# Recognizing a charged helical surface on septicolysin

The helical site considered here, on septicolysin from Acetobacter, posed a problem of mixed chemistry. Aliphatic side chains and a tryptophan lay among arginines, lysines, carboxylates and amides. A partner for such a surface has to cover nonpolar groups while compensating any polar group that it takes out of water.

Target sequence: MKLAEALVLRGDLQKRQGQLHARIKRNTLVQEGEHPAEDPNALLTQYEESALELRTLICAINHTNAHTPFESGTMTDALAERDRLRALVSVVQDIASAATVTRAAQTRSEIRFVPTMNVAALQKKADKLSRDLRDLDVKIQSANWTVDLMTL

Starting minibinder, 69 residues: DDFEEEMLEFFNDRFGDSGDEKEYNDALDLARAVLEKAREDGDEEEAIEKAFMAFKIEVIEYLFDQGLF

A model of the two together, with the target as the first chain:
């Protein structure tokens, strides 16, 4: 199976766990003299089995990422760099928003707020980081499609 | 568009009413970038499949606890 397919399957297993969890919770209490629609103990056993399946799949995905060359490092290195760029884009955009002075704050007369950072420069930095992030993410997705999942 | 309808359906299925428009637009923008890149190979159907797969993975990653990385 391709690494991309394994990543989607991981998401499908998590969705199934959420459904099992909700089904268990709906069956923990019944009106006196009634029976639950489903056996919550049997559902819990199914949930525990799926948790082992998910753990096995996560281990295989992580092992594959750690042993797959990507540019000057591994897929694990590339995923960490993507996380760094995502965080920077988010923080720089938030700082640019916070540095924006509103006219309402200035019309209160007695206290003036002035920016200590260049908002236009912050936005240009965020734009460059966003382009770098997108370029990397396209490469990661292409690799996900071509790399086979390593089974343990 | 059937492509965008499927992506929106997948997103809403995973996020429900708690979906973030920014997260959807970010995943959609990635899917469009992957589609454009994959079209360079000339197989339109395969390019669409790769773009949809990239969208799914991106949405799933927004749902994951980052502690696994």
């Amino acid at each position: 199976m391709k690494l991309a397919e394994a990543l989607v399957l991981r998401g499908d297993l998590q969705k199934r766990q959420g459904q099992l969890h909700a089904r268990i919770k709906r069956n923990t209490l019944v009106q006196e003299g009634e029976h639950p629609a489903e056996d919550p103990n049997a559902l819990l056993t199914q949930y525990e089995e799926s948790a082992l399946e998910l753990r096995t799949l996560i281990c295989a995905i992580n092992h594959t990422n750690a042993h797959t060359p990507f540019e000057s490092g591994t897929m694990t290195d590339a995923l960490a760099e993507r996380d760094r760029l995502r965080a920077l884009v988010s923080v720089v955009q938030d700082i640019a928003s916070a540095a924006t002075v509103t006219r309402a704050a200035q019309t209160r007369s007695e206290i003036r707020f002035v920016p200590t950072m260049n908002v236009a420069a912050l936005q240009k930095k965020a734009d460059k980081l966003s382009r770098d992030l997108r370029d990397l993410d396209v490469k990661i997705q292409s690799a996900n499609w071509t790399v086979d999942l390593m089974t343990l | 568009d059937d492509f965008e309808e499927e992506m929106l359906e997948f997103f809403n299925d995973r996020f429900g009413d708690s979906g973030d428009e920014k997260e959807y637009n970010d995943a959609l923008d990635l899917a469009r970038a992957v589609l454009e890149k994959a079209r360079e190979d000339g197989d339109e159907e395969e390019a669409i499949e790769k773009a949809f797969m990239a969208f799914k993975i991106e949405v799933i990653e927004y749902l994951f606890d980052q502690g696994l990385f």

All structures and binding effects described here were computed, not measured, and may be mistaken. Each variant was made by mutating the best binder found so far, called the incumbent, and was compared with it.

## The basic side chains of the target

The first variant combined aspartate 26 to alanine, glutamate 49 to phenylalanine, glutamate 61 to arginine and phenylalanine 64 to methionine, and it was predicted to impair binding severely. In the starting binder, Glu61 on helix 3 formed salt bridges with target Arg82 and Arg86. Binder Glu49 lay against target Trp145, while Asp26 and Phe64 only grazed target Arg134 and Gln14, respectively. The variant could not be placed reliably on the target. Bringing an arginine up to other arginines was a plausible cause, although the mutations were not separated.

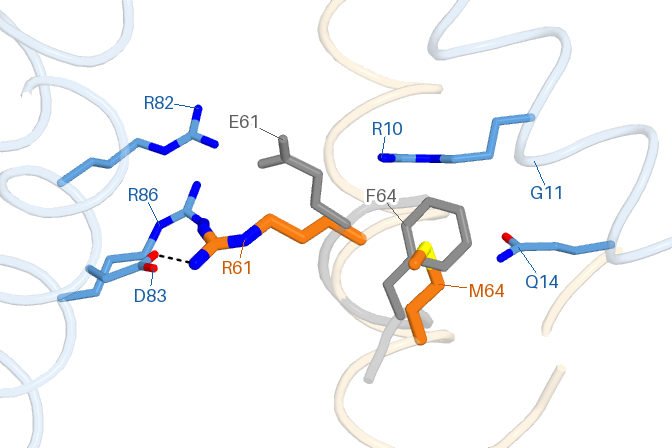
Glutamate 61 to arginine and phenylalanine 64 to methionine near target Gln14, Arg82 and Arg86, with old side chains gray, new ones orange and target residues blue. Only one of the repeated predictions is pictured each time, with dashes for its possible hydrogen bonds; only those that persist from model to model count as bonds in the text.

The computed outcome of aspartate 13 to glutamate was a complex of about the same stability. Either acid at this helix 1 position formed a salt bridge with target Lys15, suggesting that the flexible lysine accommodated the extra methylene. Binder Leu30 also picked up a contact with target Val138, without evident benefit, and Asp13 stayed.

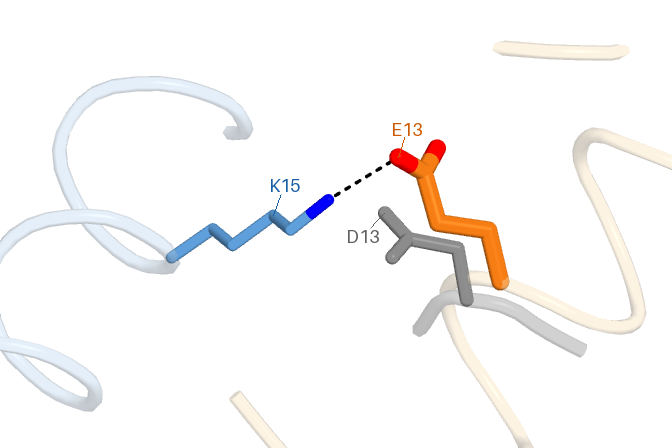
Aspartate 13 to glutamate beside target Lys15.

The binder with glutamate 61 to phenylalanine was expected to bind far less avidly than the incumbent. The mutation removed the carboxylate that had paired with target Arg82 and Arg86, and no dependable binding mode emerged. Aromatic rings can stack against arginine, but here a ring was apparently no substitute for a negative charge.

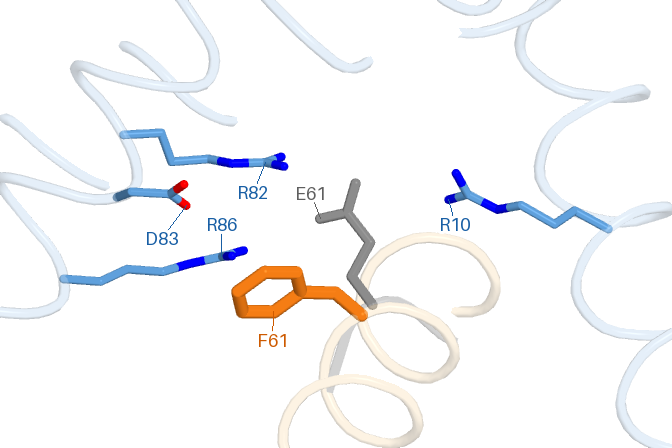
Glutamate 61 to phenylalanine, overlaid on the earlier design's pose, near target Arg10, Arg82, Asp83 and Arg86.

## Helix 3 and the surface around target Trp145

Lysine 50 to glutamine was modeled next, and it appeared to enhance binding greatly. Old and new side chains both rested against target Trp145, so the visible gains lay elsewhere. Binder Glu46, a turn away on helix 3, now packed against that tryptophan and hydrogen-bonded to it, and binder Leu30 reached target Val138. One reading is that the lysine's charge had held Glu46 away from the target. This variant became the incumbent.

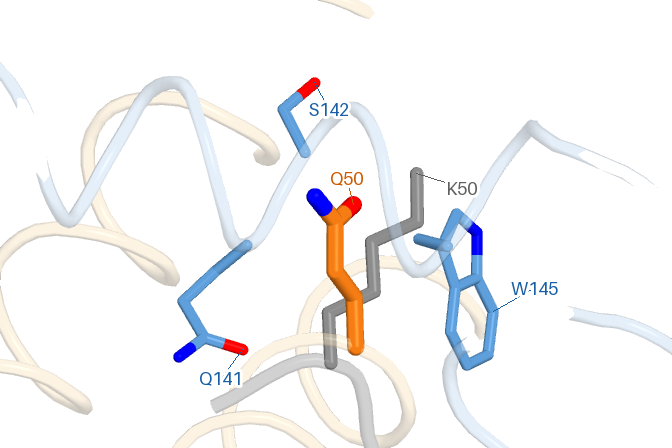
Lysine 50 to glutamine beside target Gln141, Ser142 and Trp145.

Together, aspartate 26 to phenylalanine, lysine 56 to aspartate, glutamate 61 to alanine and aspartate 65 to leucine were predicted to destabilize the complex greatly. Binder Lys56 had lain against target Val8, a nonpolar contact poorly suited to a short carboxylate, whereas Asp26 and Asp65 had been marginal to the interface. No convincing complex was obtained. Loss of the Glu61 salt bridges was again a likely contributor, though its share could not be isolated.

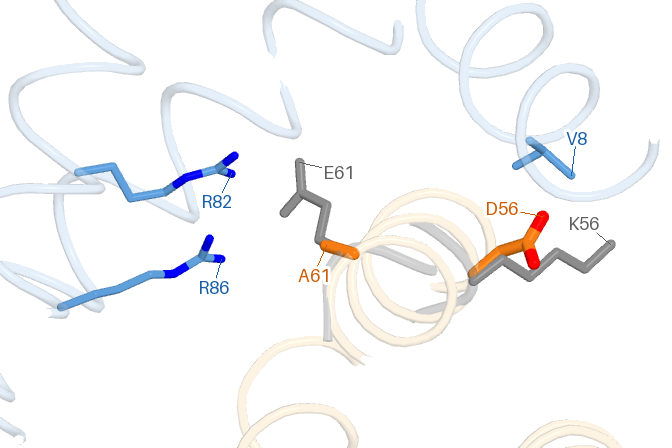
Glutamate 61 to alanine and lysine 56 to aspartate, overlaid on the earlier design's pose, with target Val8, Arg82 and Arg86.

With alanine 54 to lysine, the binder was expected to hold the target much less avidly than the incumbent did. The alanine methyl group, midway along helix 3, had fitted against target Gln141, and the variant had no well-defined docking arrangement. The space was probably too tight for a long side chain whose charged tip needs solvation.

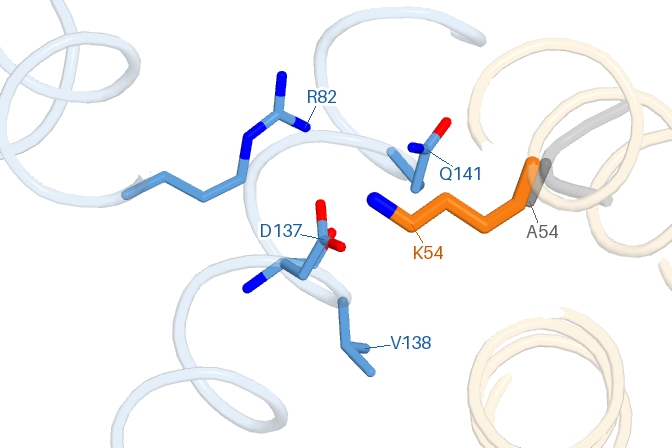
Alanine 54 to lysine, overlaid on the earlier design's pose, among target Arg82, Asp137, Val138 and Gln141.

When glutamate 49 to tryptophan was modeled, it appeared to impair binding. The new indole contacted target Trp145, as the glutamate had, and binder Met53 gained a contact with target Glu5. These contacts did not explain the decline, but pairing one aromatic ring with another evidently guaranteed no advantage.

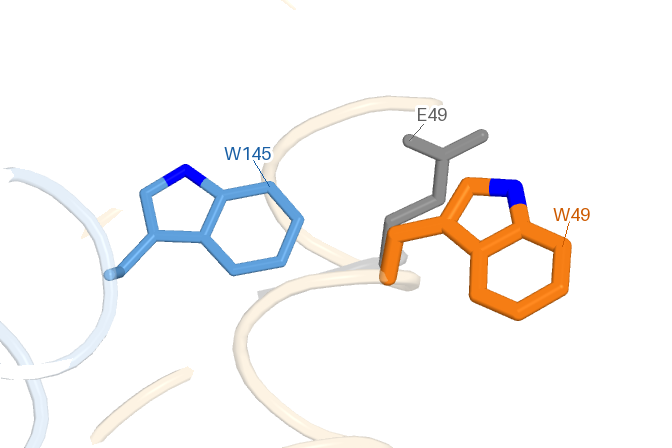
Glutamate 49 to tryptophan beside target Trp145.

## Polar contacts across the binder's helices

The predicted outcome of arginine 14 to tyrosine was essentially unchanged stability. On helix 1, the arginine had formed a salt bridge with target Asp12 while lying against the like-charged target Lys15. Tyrosine hydrogen-bonded to that aspartate and kept the lysine contact without the repulsion. Binder Asp13 added a backbone hydrogen bond with target Lys15, and binder Glu61 a salt bridge with target Arg10. These gains may simply have offset the lost ion pair, and Arg14 was retained.

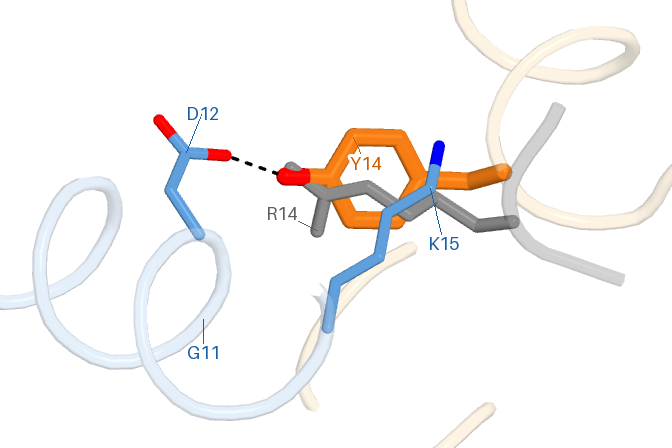
Arginine 14 to tyrosine near target Gly11, Asp12 and Lys15.

The binder with glutamine 50 to glutamate was expected to bind about as avidly as the incumbent. Glutamate leaned on target Trp145 just as glutamine did. Since amide and carboxylate served equally, the earlier gain at this position probably owed more to removing lysine than to anything peculiar to glutamine. Gln50 remained.

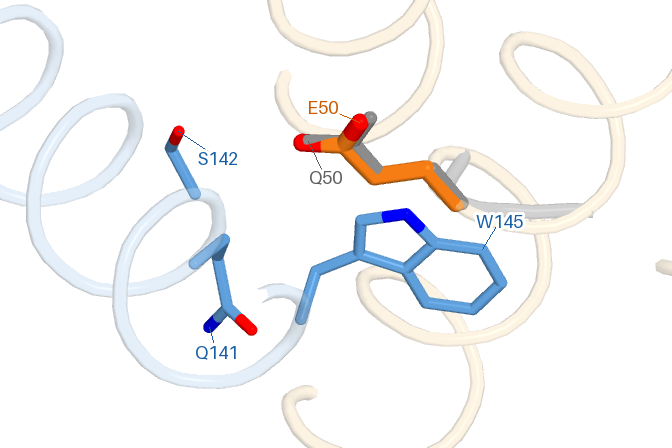
Glutamine 50 to glutamate beside target Gln141, Ser142 and Trp145.

A variant carrying aspartate 29 to serine, leucine 30 to alanine, glutamate 61 to aspartate and aspartate 65 to asparagine appeared, in the model, to bind less well. From helix 2, Leu30 had nestled among target Arg134, Asp137, Val138 and Gln141, whereas alanine scarcely reached the aspartate. Binder Asp61 kept a salt bridge with target Arg82 but paired with target Arg10 in place of Arg86. Binder positions 29 and 65 lost their faint contacts. Either the reduced packing or the shorter acid could have accounted for the decline.

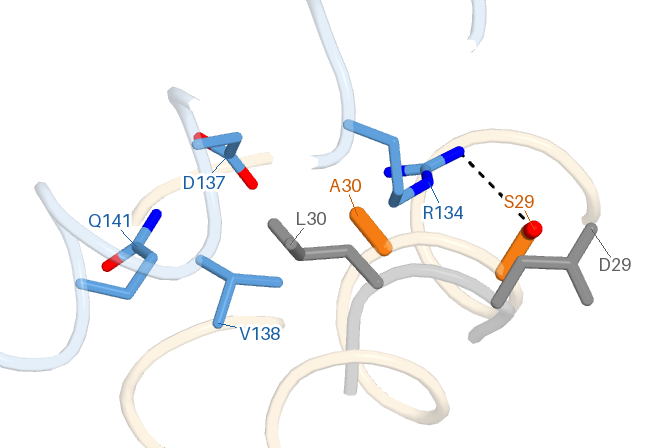
Leucine 30 to alanine and aspartate 29 to serine opposite target Arg134, Asp137, Val138 and Gln141.

Glutamate 61 to isoleucine was computed to destabilize the complex severely. The branched hydrocarbon made only glancing contact with target Arg82 and Arg86, where the glutamate had formed salt bridges. Every variant lacking an acid at this position had fared very poorly, which supported the inference that these arginines needed a countercharge.

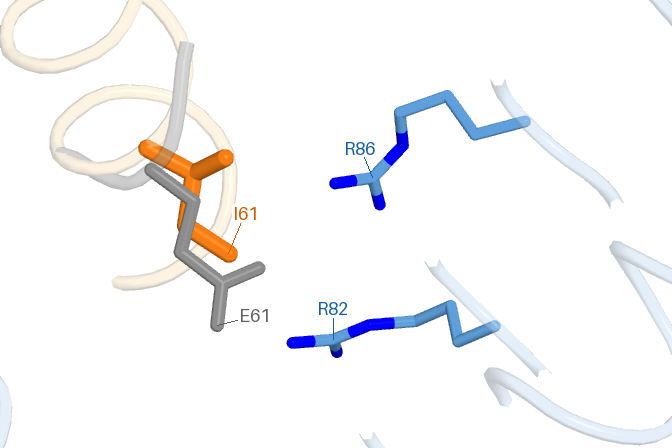
Glutamate 61 to isoleucine facing target Arg82 and Arg86.

## The nonpolar patch near the target's amino terminus

The binder with methionine 53 to leucine was expected to bind less avidly than the incumbent. From helix 3, methionine had spanned target Ala4, Val8 and Trp145, but leucine touched only the tryptophan. Also lost were the hydrogen bond from binder Glu46 to target Trp145 and the packing of binder Ile60 and Phe69 against target Val8 and Gln14, respectively. The reach of a flexible, unbranched chain seemed to matter beyond hydrophobicity alone.

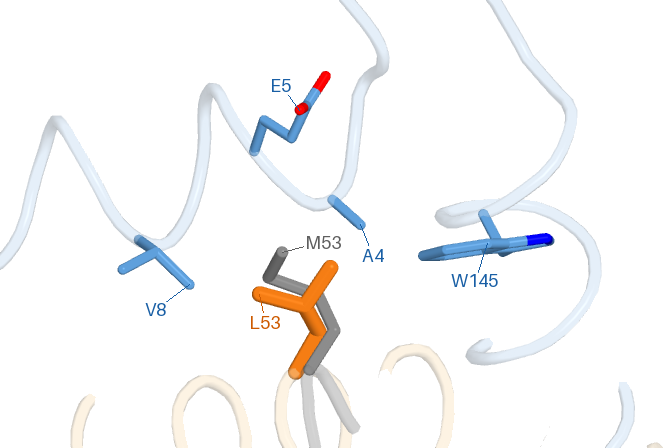
Methionine 53 to leucine among target Ala4, Glu5, Val8 and Trp145.

Leucine 30 to tyrosine, glutamine 50 to serine, isoleucine 57 to tyrosine and glutamate 58 to methionine were modeled together and appeared to impair binding greatly. Binder Ile57 had sat against target Ala4 and Leu7, and binder Glu58 had paired with target Arg86. The variant yielded no trustworthy bound structure. Tyrosines may have crowded the sites that Leu30 and Ile57 had filled, but no single mutation could be blamed.

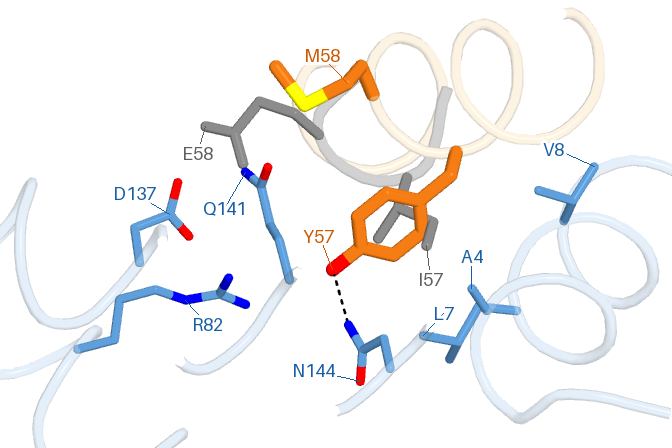
Isoleucine 57 to tyrosine and glutamate 58 to methionine, overlaid on the earlier design's pose, near target Ala4, Leu7, Arg82, Asp137 and Gln141.

## The rim of the interface and target Gln14

The predicted outcome of aspartate 29 to valine, glutamate 46 to aspartate, lysine 56 to methionine and phenylalanine 69 to tyrosine was a much less stable complex. In the incumbent, Glu46, Lys56 and the terminal loop residue Phe69 had engaged target Trp145, Val8 and Gln14, respectively, while Asp29 only brushed target Arg134. The variant's placement was too uncertain to assign new contacts. A shorter acid at position 46 might have fallen short of the tryptophan, although that was only one possible cause.

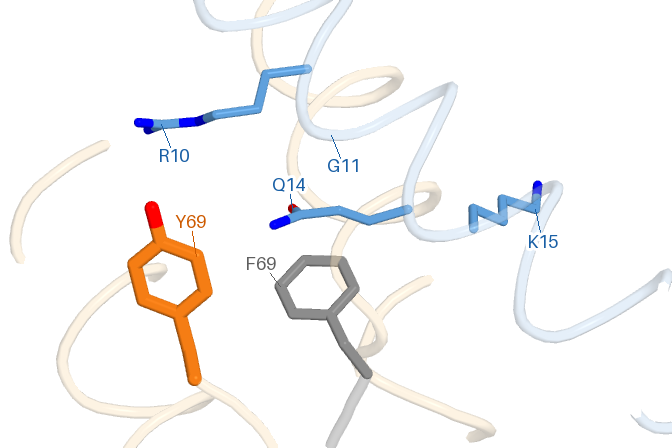
Phenylalanine 69 to tyrosine, overlaid on the earlier design's pose, near target Arg10, Gly11, Gln14 and Lys15.

With phenylalanine 64 to glutamine, the binder was expected to bind more avidly than the incumbent. The phenyl ring, late in helix 3, had hardly met target Gln14. Glutamine packed against that residue and formed hydrogen bonds with it and with target Arg10. An amide, able both to donate and to accept hydrogen bonds, apparently suited this polar patch better. The variant became the incumbent, carrying Gln50 and Gln64.

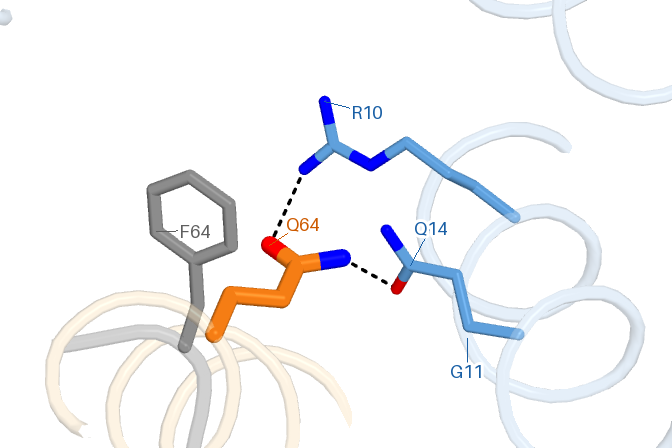
Phenylalanine 64 to glutamine beside target Arg10, Gly11 and Gln14.

Glutamate 40 to lysine, glutamate 49 to alanine, glutamate 58 to arginine and phenylalanine 69 to leucine were modeled as a group and appeared to enhance binding. Binder position 40 had no persistent target contact in either form. Ala49 still touched target Trp145, and Leu69 extended the loop's packing from target Gln14 to Lys15 as well.

Binder Glu58 had paired with target Arg86 but lay close to the like-charged target Asp137. Arginine removed that acid pairing, yet packed against target Arg86 despite their shared charge. Relative to the incumbent, binder Glu61 gained a salt bridge with target Arg86, a pairing also seen at the start, while binder Gln64 lost its hydrogen bond to target Arg10 and its packing against target Gln14. No mutation could be credited alone for this mixed exchange, and all four were carried forward.

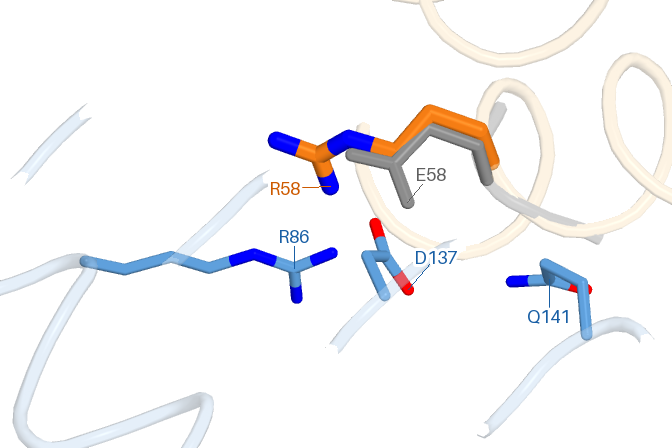
Glutamate 58 to arginine near target Arg86, Asp137 and Gln141.

## The interface as a whole

This last variant was the best overall and was predicted to bind far better than the starting design. It differed from the start by Lys40, Ala49, Gln50, Arg58, Gln64 and Leu69.

Final sequence: DDFEEEMLEFFNDRFGDSGDEKEYNDALDLARAVLEKARKDGDEEEAIAQAFMAFKIRVIEYLQDQGLL

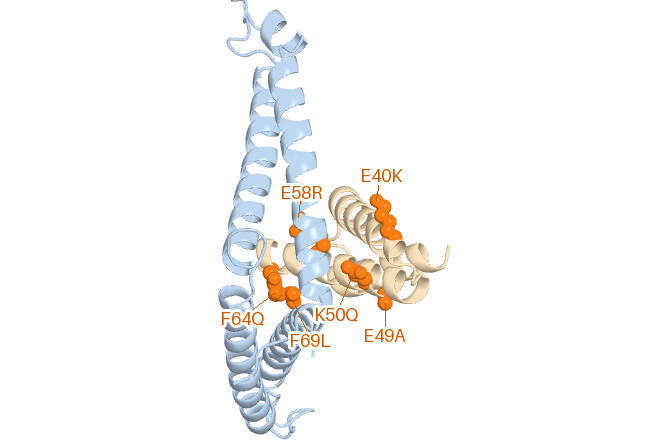
The whole final complex, with the target pale blue, the binder pale orange and the side chains that differ from the start shown as orange spheres.

The predictions favored an interface carried mainly by binder helix 3. Its clearest preference was an acid at position 61, with glutamate facing target Arg82 and Arg86. The nonpolar core used a flexible Met53 between target Ala4, Val8 and Trp145, a small Ala54 against target Gln141, and aliphatic Ile57 and Ile60 along the target's first helix, supported by binder Leu30 from helix 2.

Around target Trp145, the models favored glutamine or glutamate at binder position 50, with Glu46 available for hydrogen bonding. Beside target Gln14, they favored an amide at binder position 64. Helix 1 was more permissive, tolerating either acid at position 13 and arginine or tyrosine at position 14.

The predictions disfavored nonpolar replacements for binder Glu61, lysine at position 50 or 54, leucine at 53 and tryptophan at 49. Arginine at 61, alanine at 30 and tyrosine at 30 or 57 also warranted caution, although these were seen only alongside other mutations.